# Changes to a minibinder against an ArsR-type protein

The target is a bacterial HTH arsR-type domain-containing protein.

Target sequence: MTTDQLSATFAALADPTRRAILARLATGEASVNELAEPFPVSLQAVSKHLKVLERAGLISRSRTAQWRPCRLEAAPLGDVSAWVERYRRFWEGGFDRMEEHLAELQKGEHDA

Starting binder sequence: MTKEEKLAELERLAAEADARVDKYPENSPEYRAIMDELFRKVEEIMGVDFEELKKNTDDYPILYDIVSAQIENLRKEVAA

This is the structural model for those sequences.
Amino acid sequence: MTTDQLSATFAALADPTRRAILARLATGEASVNELAEPFPVSLQAVSKHLKVLERAGLISRSRTAQWRPCRLEAAPLGDVSAWVERYRRFWEGGFDRMEEHLAELQKGEHDA
Amino acid sequence: MTKEEKLAELERLAAEADARVDKYPENSPEYRAIMDELFRKVEEIMGVDFEELKKNTDDYPILYDIVSAQIENLRKEVAA
Repeated sequence: MTTDQLSATFAALADPTRRAILARLATGEASVNELAEPFPVSLQAVSKHLKVLERAGLISRSRTAQWRPCRLEAAPLGDVSAWVERYRRFWEGGFDRMEEHLAELQKGEHDA
Repeated sequence: MTKEEKLAELERLAAEADARVDKYPENSPEYRAIMDELFRKVEEIMGVDFEELKKNTDDYPILYDIVSAQIENLRKEVAA
């Protein structure tokens, strides 16, 4: 059994530094040096985090721009969102059911 | 060489190495050879030694990130 893409994405997201890196990249691309500046970890550690994110497809790195700046690749996040959405009814189903119930009450009042 | 001249040469060397490795798998023998040549030239120009760093990691993309940061720091010095 090999790790599927969704598992790789969840594994990559299971680290607060990696999530903070993704949050920074959501505002624009950055070099590894720029990404390391706000964190209390070594540049080597940040580079290792970037490798994990790149392997998971959550970032890409330019091959033509100086210093190989990193960019956010959000598609795997969409897969995570879709997976979580399957279970939304367990914490939000009450709201949807209330809307359905209210619609039935309004329909019944007109008929009655 | 002035700091400005060192920076220009280092940036040229890094860009050249990046272009050359693009066609090889990361950490392949060819990739490593090209990056080792870059690292040696950076050591010579900047007067630094990457031997301890290379003992700590065998992942050449990680080594490149660290070496490129050294060059970026020189750029900050030149701009000061």

All structures and outcomes described here are computed predictions, and none comes from an experiment.

## Met35Asp, Pro61Leu, Ala69Val and Arg75Tyr

In the starting binder, Ala69 rests against target Asn33 and Leu43, and Arg75 hydrogen-bonds to target Gln66. Met35 grazes target Arg68, as Pro61 does target Ser47 and Lys51.

The mutant scores far below the start and is dropped. It cannot be placed reliably on the target, so contacts cannot show which change is responsible.

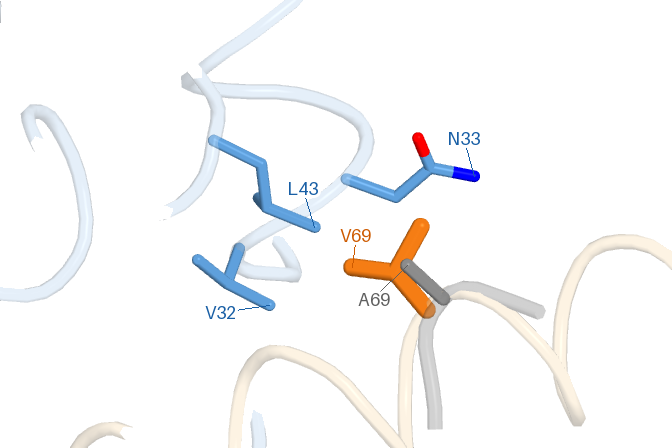
Ala69Val near target Val32, Asn33 and Leu43, with the old side chain gray, the new one orange and target residues blue. In every panel, a dashed line is a polar contact in that particular model; the description keeps to bonds found in a majority of the models.

## Val21Asn and Asp22Ser

Val21, ending binder helix 1, lightly touches target Arg68. Asp22, in the following loop, forms a salt bridge with target Arg63.

Predicted binding is stronger than at the start, and both changes are kept. Ser22 only brushes target Arg63 and Thr64, but binder Asn21 and Tyr24 gain backbone hydrogen bonds to that arginine. These may outweigh the lost salt bridge, though neither change can be credited alone.

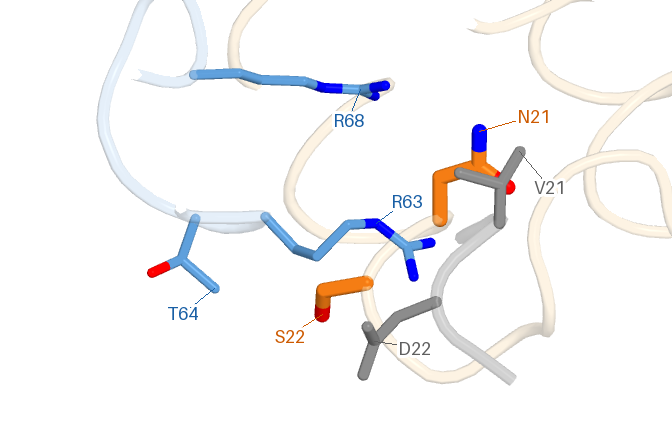
Val21Asn and Asp22Ser with target Arg63, Thr64 and Arg68.

## Glu72Asp

Glu72, on binder helix 4, lies against target Asn33 and Trp67.

The mutant comes out ahead in the prediction and becomes the best design so far. Asp72 hydrogen-bonds to target Asn33, and binder Glu11 gains a hydrogen bond to target Gln66. The shorter side chain probably positions the same charge better beside the asparagine.

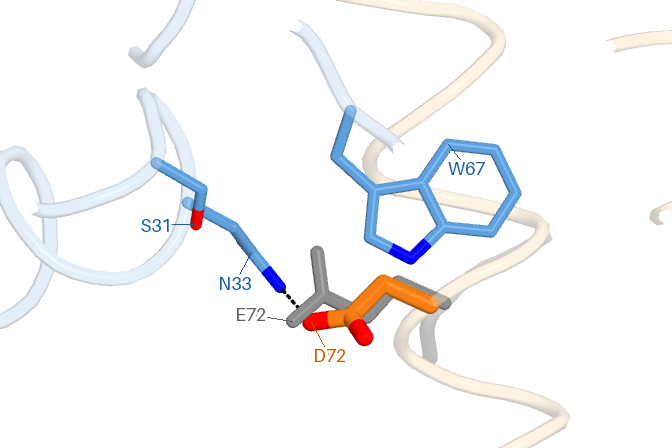
Glu72Asp with target Ser31, Asn33 and Trp67.

## Glu26His

Binder loop residue Glu26 makes a salt bridge with target Lys51.

Predicted binding is much weaker, so Glu26 stays. His26 hydrogen-bonds to target Arg63 instead, binder Ile62 loses its packing against target Lys51, and binder Glu11 loses contacts with target Gln66 and Trp67. Removing a negative charge from this basic patch is the likely cost.

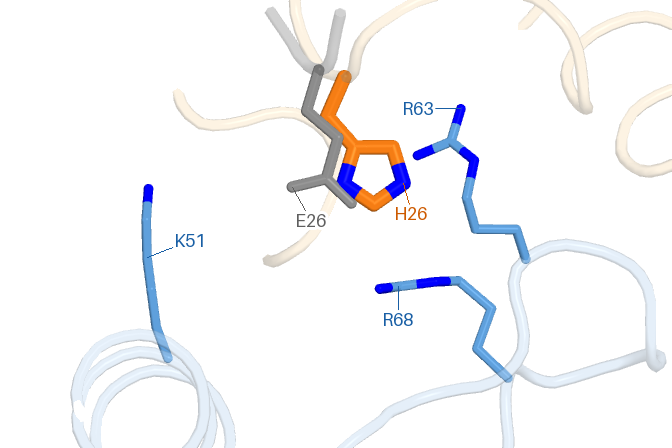
Glu26His with target Lys51, Arg63 and Arg68.

## Asn27Tyr

Asn27, in the same binder loop, has no lasting contact with the target.

This mutant scores below the best design so far and is set aside. Tyr27 hydrogen-bonds to target Lys51, but binder Glu11 and Ile66 lose their packing against target Trp67 and Gln44, respectively. Accommodating the ring may shift the binder enough to outweigh the new bond.

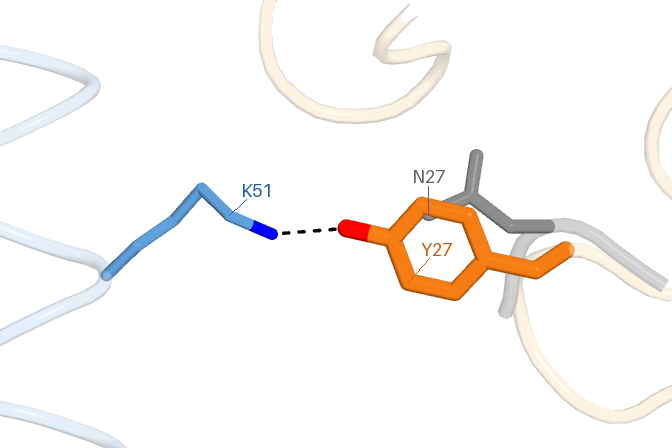
Asn27Tyr with target Lys51.

## Tyr24Asp

Binder loop residue Tyr24 makes a backbone hydrogen bond to target Arg63.

The prediction is essentially unchanged, and Tyr24 stays. Asp24 makes the same bond, which suggests the side chain matters little here.

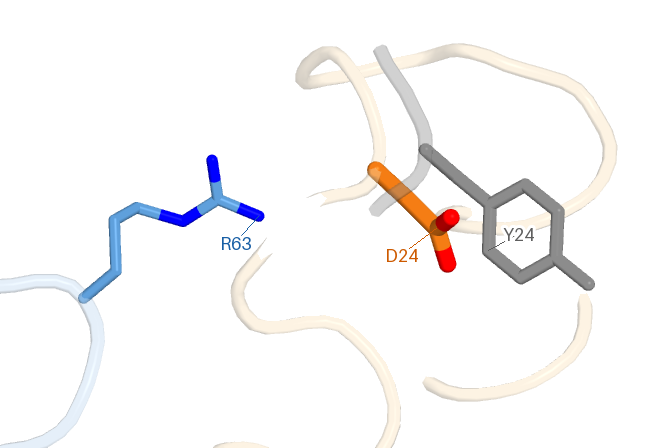
Tyr24Asp with target Arg63.

## Ile71Thr

Ile71, on binder helix 4, sits against target Trp67.

The mutant comes out behind in the prediction and is dropped. Thr71 still meets the tryptophan, and binder Val67 joins it. Despite new backbone hydrogen bonds nearby, binder Glu11 loses its packing there and Ala69 leaves target Asn33. A smaller, polar side chain probably suits the indole ring less well.

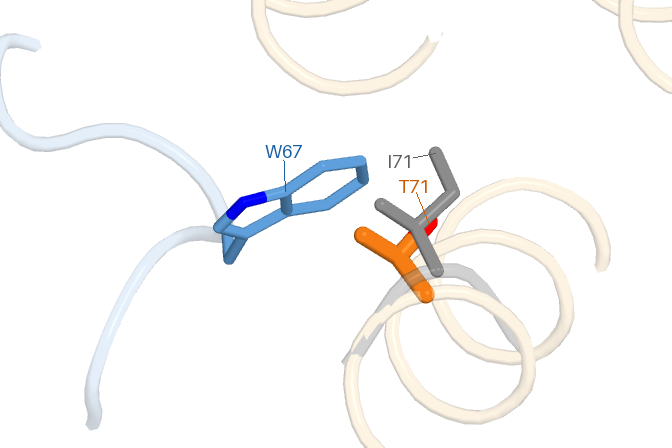
Ile71Thr with target Trp67.

## Asp18Met

Asp18, on binder helix 1, now only skims target Arg63, Thr64 and Ala65.

The mutant scores above the best design so far and replaces it. Met18 settles against target Thr64 and Arg68. Binder Glu26 adds a salt bridge to target Arg63 and Tyr64 hydrogen-bonds to the backbone of target Gln66, although binder Glu11 loses contacts. A long, flexible, nonpolar side chain seems to fill space that aspartate leaves open.

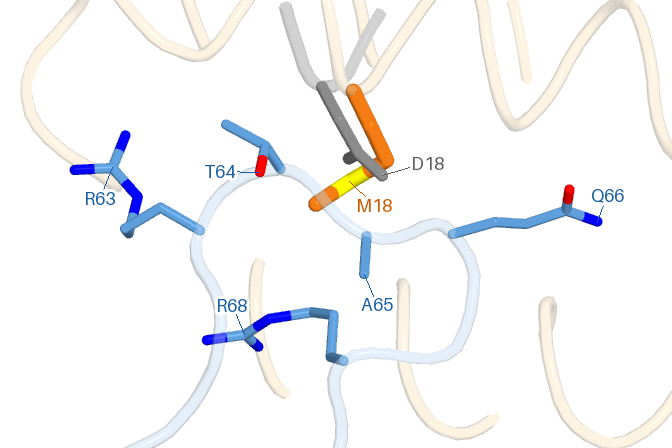
Asp18Met with target Arg63, Thr64, Ala65, Gln66 and Arg68.

## Ser68Met

Ser68, on binder helix 4, contacts target Trp67.

Predicted binding holds about level, and the change is not adopted. Met68 reaches both target Gln66 and Trp67, but binder Ile66 leaves target Leu43, and target Asn33 loses its packing with binder Ala69 and its hydrogen bond with Asp72. Gains and losses may cancel.

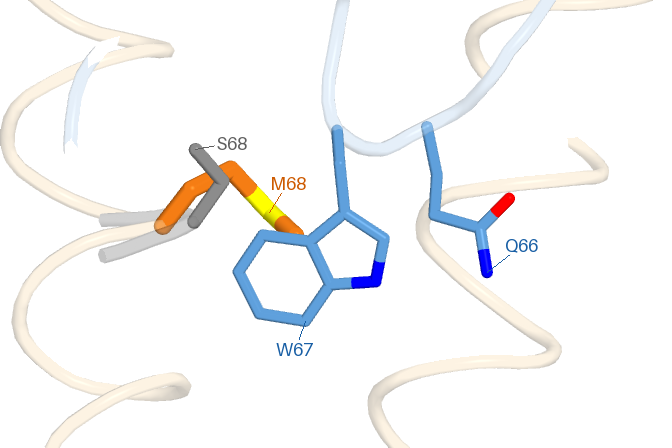
Ser68Met with target Gln66 and Trp67.

## Glu37Ala

Glu37, on binder helix 2, makes no consistent target contact.

The mutant roughly ties with the best design so far and is not kept. Ala37 makes none either, which likely explains the tie.

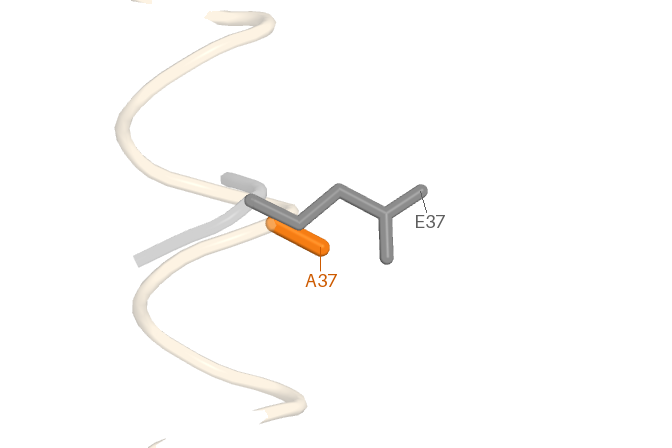
Glu37Ala, with no target residue near enough to draw.

## Ala15Leu, Tyr24Asp, Asp58Glu and Ser68Met

Ala15, on binder helix 1, grazes target Gln66, while binder loop residue Asp58 has no stable contact. Tyr24 has its backbone bond to target Arg63, and Ser68 lies against target Trp67.

Together the changes come out ahead in the prediction, and all four are carried forward. Met68 covers target Gln66 and Trp67, and binder Glu11 hydrogen-bonds to both. Leu15 only brushes the target, Asp24 keeps the backbone bond, and Glu58 remains unengaged. A closer fit around the tryptophan may explain the gain, but Tyr24Asp and Ser68Met are each neutral alone in earlier designs, and no single change can take the credit.

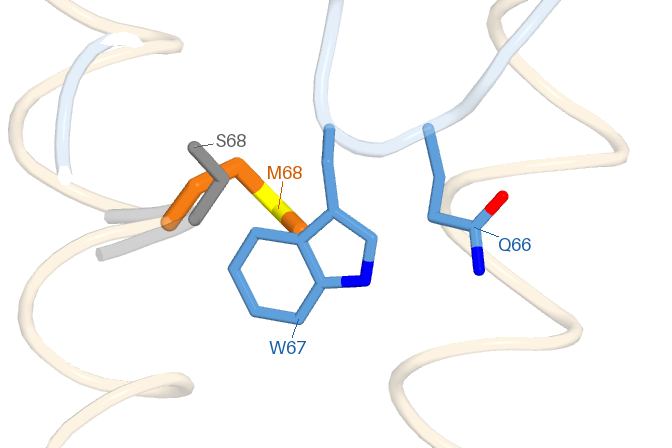
Ser68Met, one of the four changes, with target Gln66 and Trp67.

## Leu15Ala, Met18Asp, Asp24Tyr and Asp72Glu

These changes restore starting residues. Leu15 skims target Thr64 through Gln66, and Met18 lies against target Arg63, Thr64 and Arg68. Asp24 has a backbone bond to target Arg63, and Asp72 contacts target Asn33 and Trp67.

Predicted binding is far weaker, and the mutant is discarded. Ala15 falls out of contact, Tyr24 keeps the backbone bond, and Asp18 trades packing for a salt bridge with target Arg68. Glu72 adds a hydrogen bond to target Ser31 but approaches target Glu34. Lost packing and repulsion between the glutamates are plausible causes, consistent with the single changes at 18 and 72.

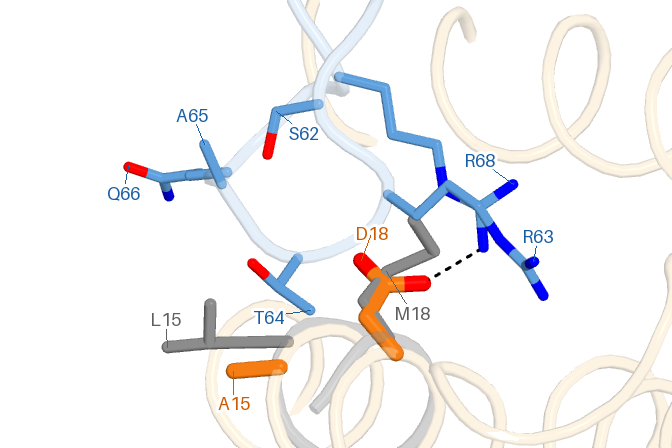
Met18Asp and Leu15Ala with target Ser62 through Gln66 and Arg68.

## Tyr31Phe

Tyr31, on binder helix 2, has only a glancing contact with target Arg63.

The mutant scores below the best design so far, so Tyr31 stays. Phe31 makes the same faint contact, which leaves the result unexplained locally. Elsewhere, binder Glu11 loses its hydrogen bonds and Ser22 its packing against target Arg63, so the hydroxyl may help indirectly.

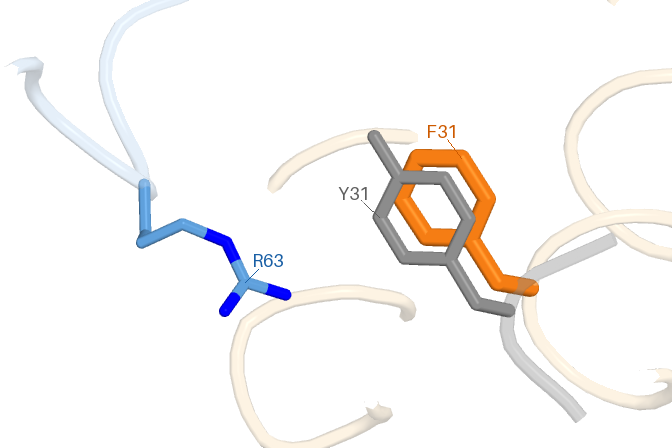
Tyr31Phe with target Arg63.

## Met68Ser and Asp72Glu

On binder helix 4, Met68 rests against target Gln66 and Trp67, and Asp72 against target Asn33 and Trp67.

The pair falls far behind in the prediction and is dropped. Ser68 reaches only the tryptophan, and binder Glu11 loses its hold on target Gln66 and Trp67. Glu72 hydrogen-bonds to target Ser31 and Asn33 but again nears target Glu34. Repulsion and reduced packing may both contribute.

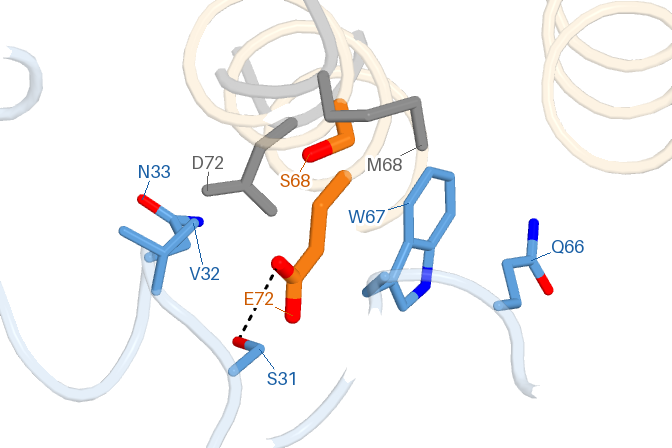
Asp72Glu and Met68Ser with target Ser31, Val32, Asn33, Gln66 and Trp67.

## Glu11Ile, Asn21Ile, Ser22Glu and Tyr64Leu

Glu11, on binder helix 1, hydrogen-bonds to target Gln66 and Trp67. Asn21 and Ser22 make backbone bonds to target Arg63. Tyr64, on helix 4, bonds to the backbone of target Gln66 and lies against that residue and Arg68.

This mutant scores far below the best design so far and is not kept. Both isoleucines lose steady contact, while Glu22 and Leu64 retain only packing, against target Arg63 and Arg68 respectively. Binder Glu26 loses its salt bridges to both arginines. The collective loss of polar contacts is the likely cause.

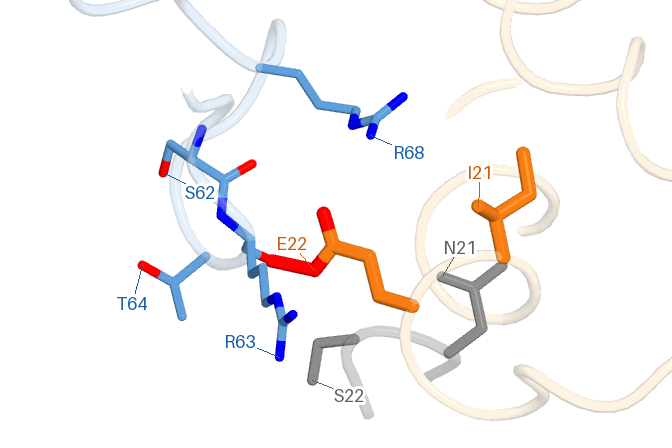
Ser22Glu and Asn21Ile with target Ser62, Arg63, Thr64 and Arg68.

## Asp59Leu

Asp59, in the loop before binder helix 4, forms a salt bridge with target Lys51.

With leucine, predicted binding is much weaker, and Asp59 stays. No reliable bound arrangement emerges, so new contacts are unknown. Leucine cannot pair with the lysine's charge, which may explain the drop, as with Glu26His.

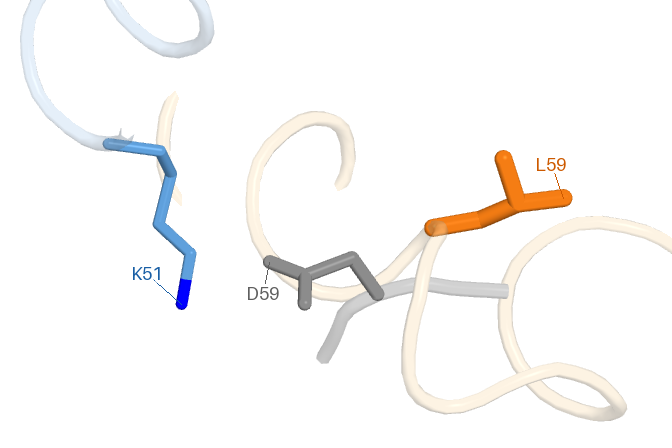
Asp59Leu laid onto the earlier design's pose, with target Lys51.

## What the target wants from a binder

The best design overall scores far above the start and has a confidently predicted interface. It carries Ala15Leu, Asp18Met, Val21Asn, Asp22Ser, Tyr24Asp, Asp58Glu, Ser68Met and Glu72Asp.

Final binder sequence: MTKEEKLAELERLALEAMARNSKDPENSPEYRAIMDELFRKVEEIMGVDFEELKKNTEDYPILYDIVMAQIDNLRKEVAA

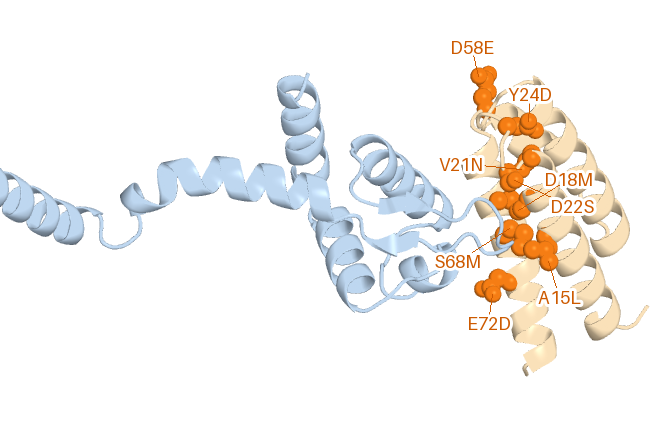
The final complex, with the target pale blue, the binder pale orange and side chains that differ from the start as orange spheres.

The predictions favor acidic binder residues facing the target's basic patch: Glu26 and Asp59 both pair with target Lys51, and Glu26 also reaches target Arg63 and Arg68. Along the target loop carrying those arginines, they favor a long nonpolar side chain at binder position 18 and backbone hydrogen bonds at positions 21, 22 and 24.

Around target Trp67, the favored binder has hydrophobic Ile71, hydrogen-bonding Glu11 and Tyr64, and Met68, which shows no gain alone. Aspartate is preferred to glutamate at binder position 72, and tyrosine to phenylalanine at 31. Binder Ile62 and Ile66 provide packing and Asp65 pairs with target Arg61, though none of these is varied.

The predictions argue against removing the acids near target Lys51, extending a negative charge toward target Glu34, replacing the polar network with hydrophobic residues, or gaining a hydrogen bond at the expense of packing.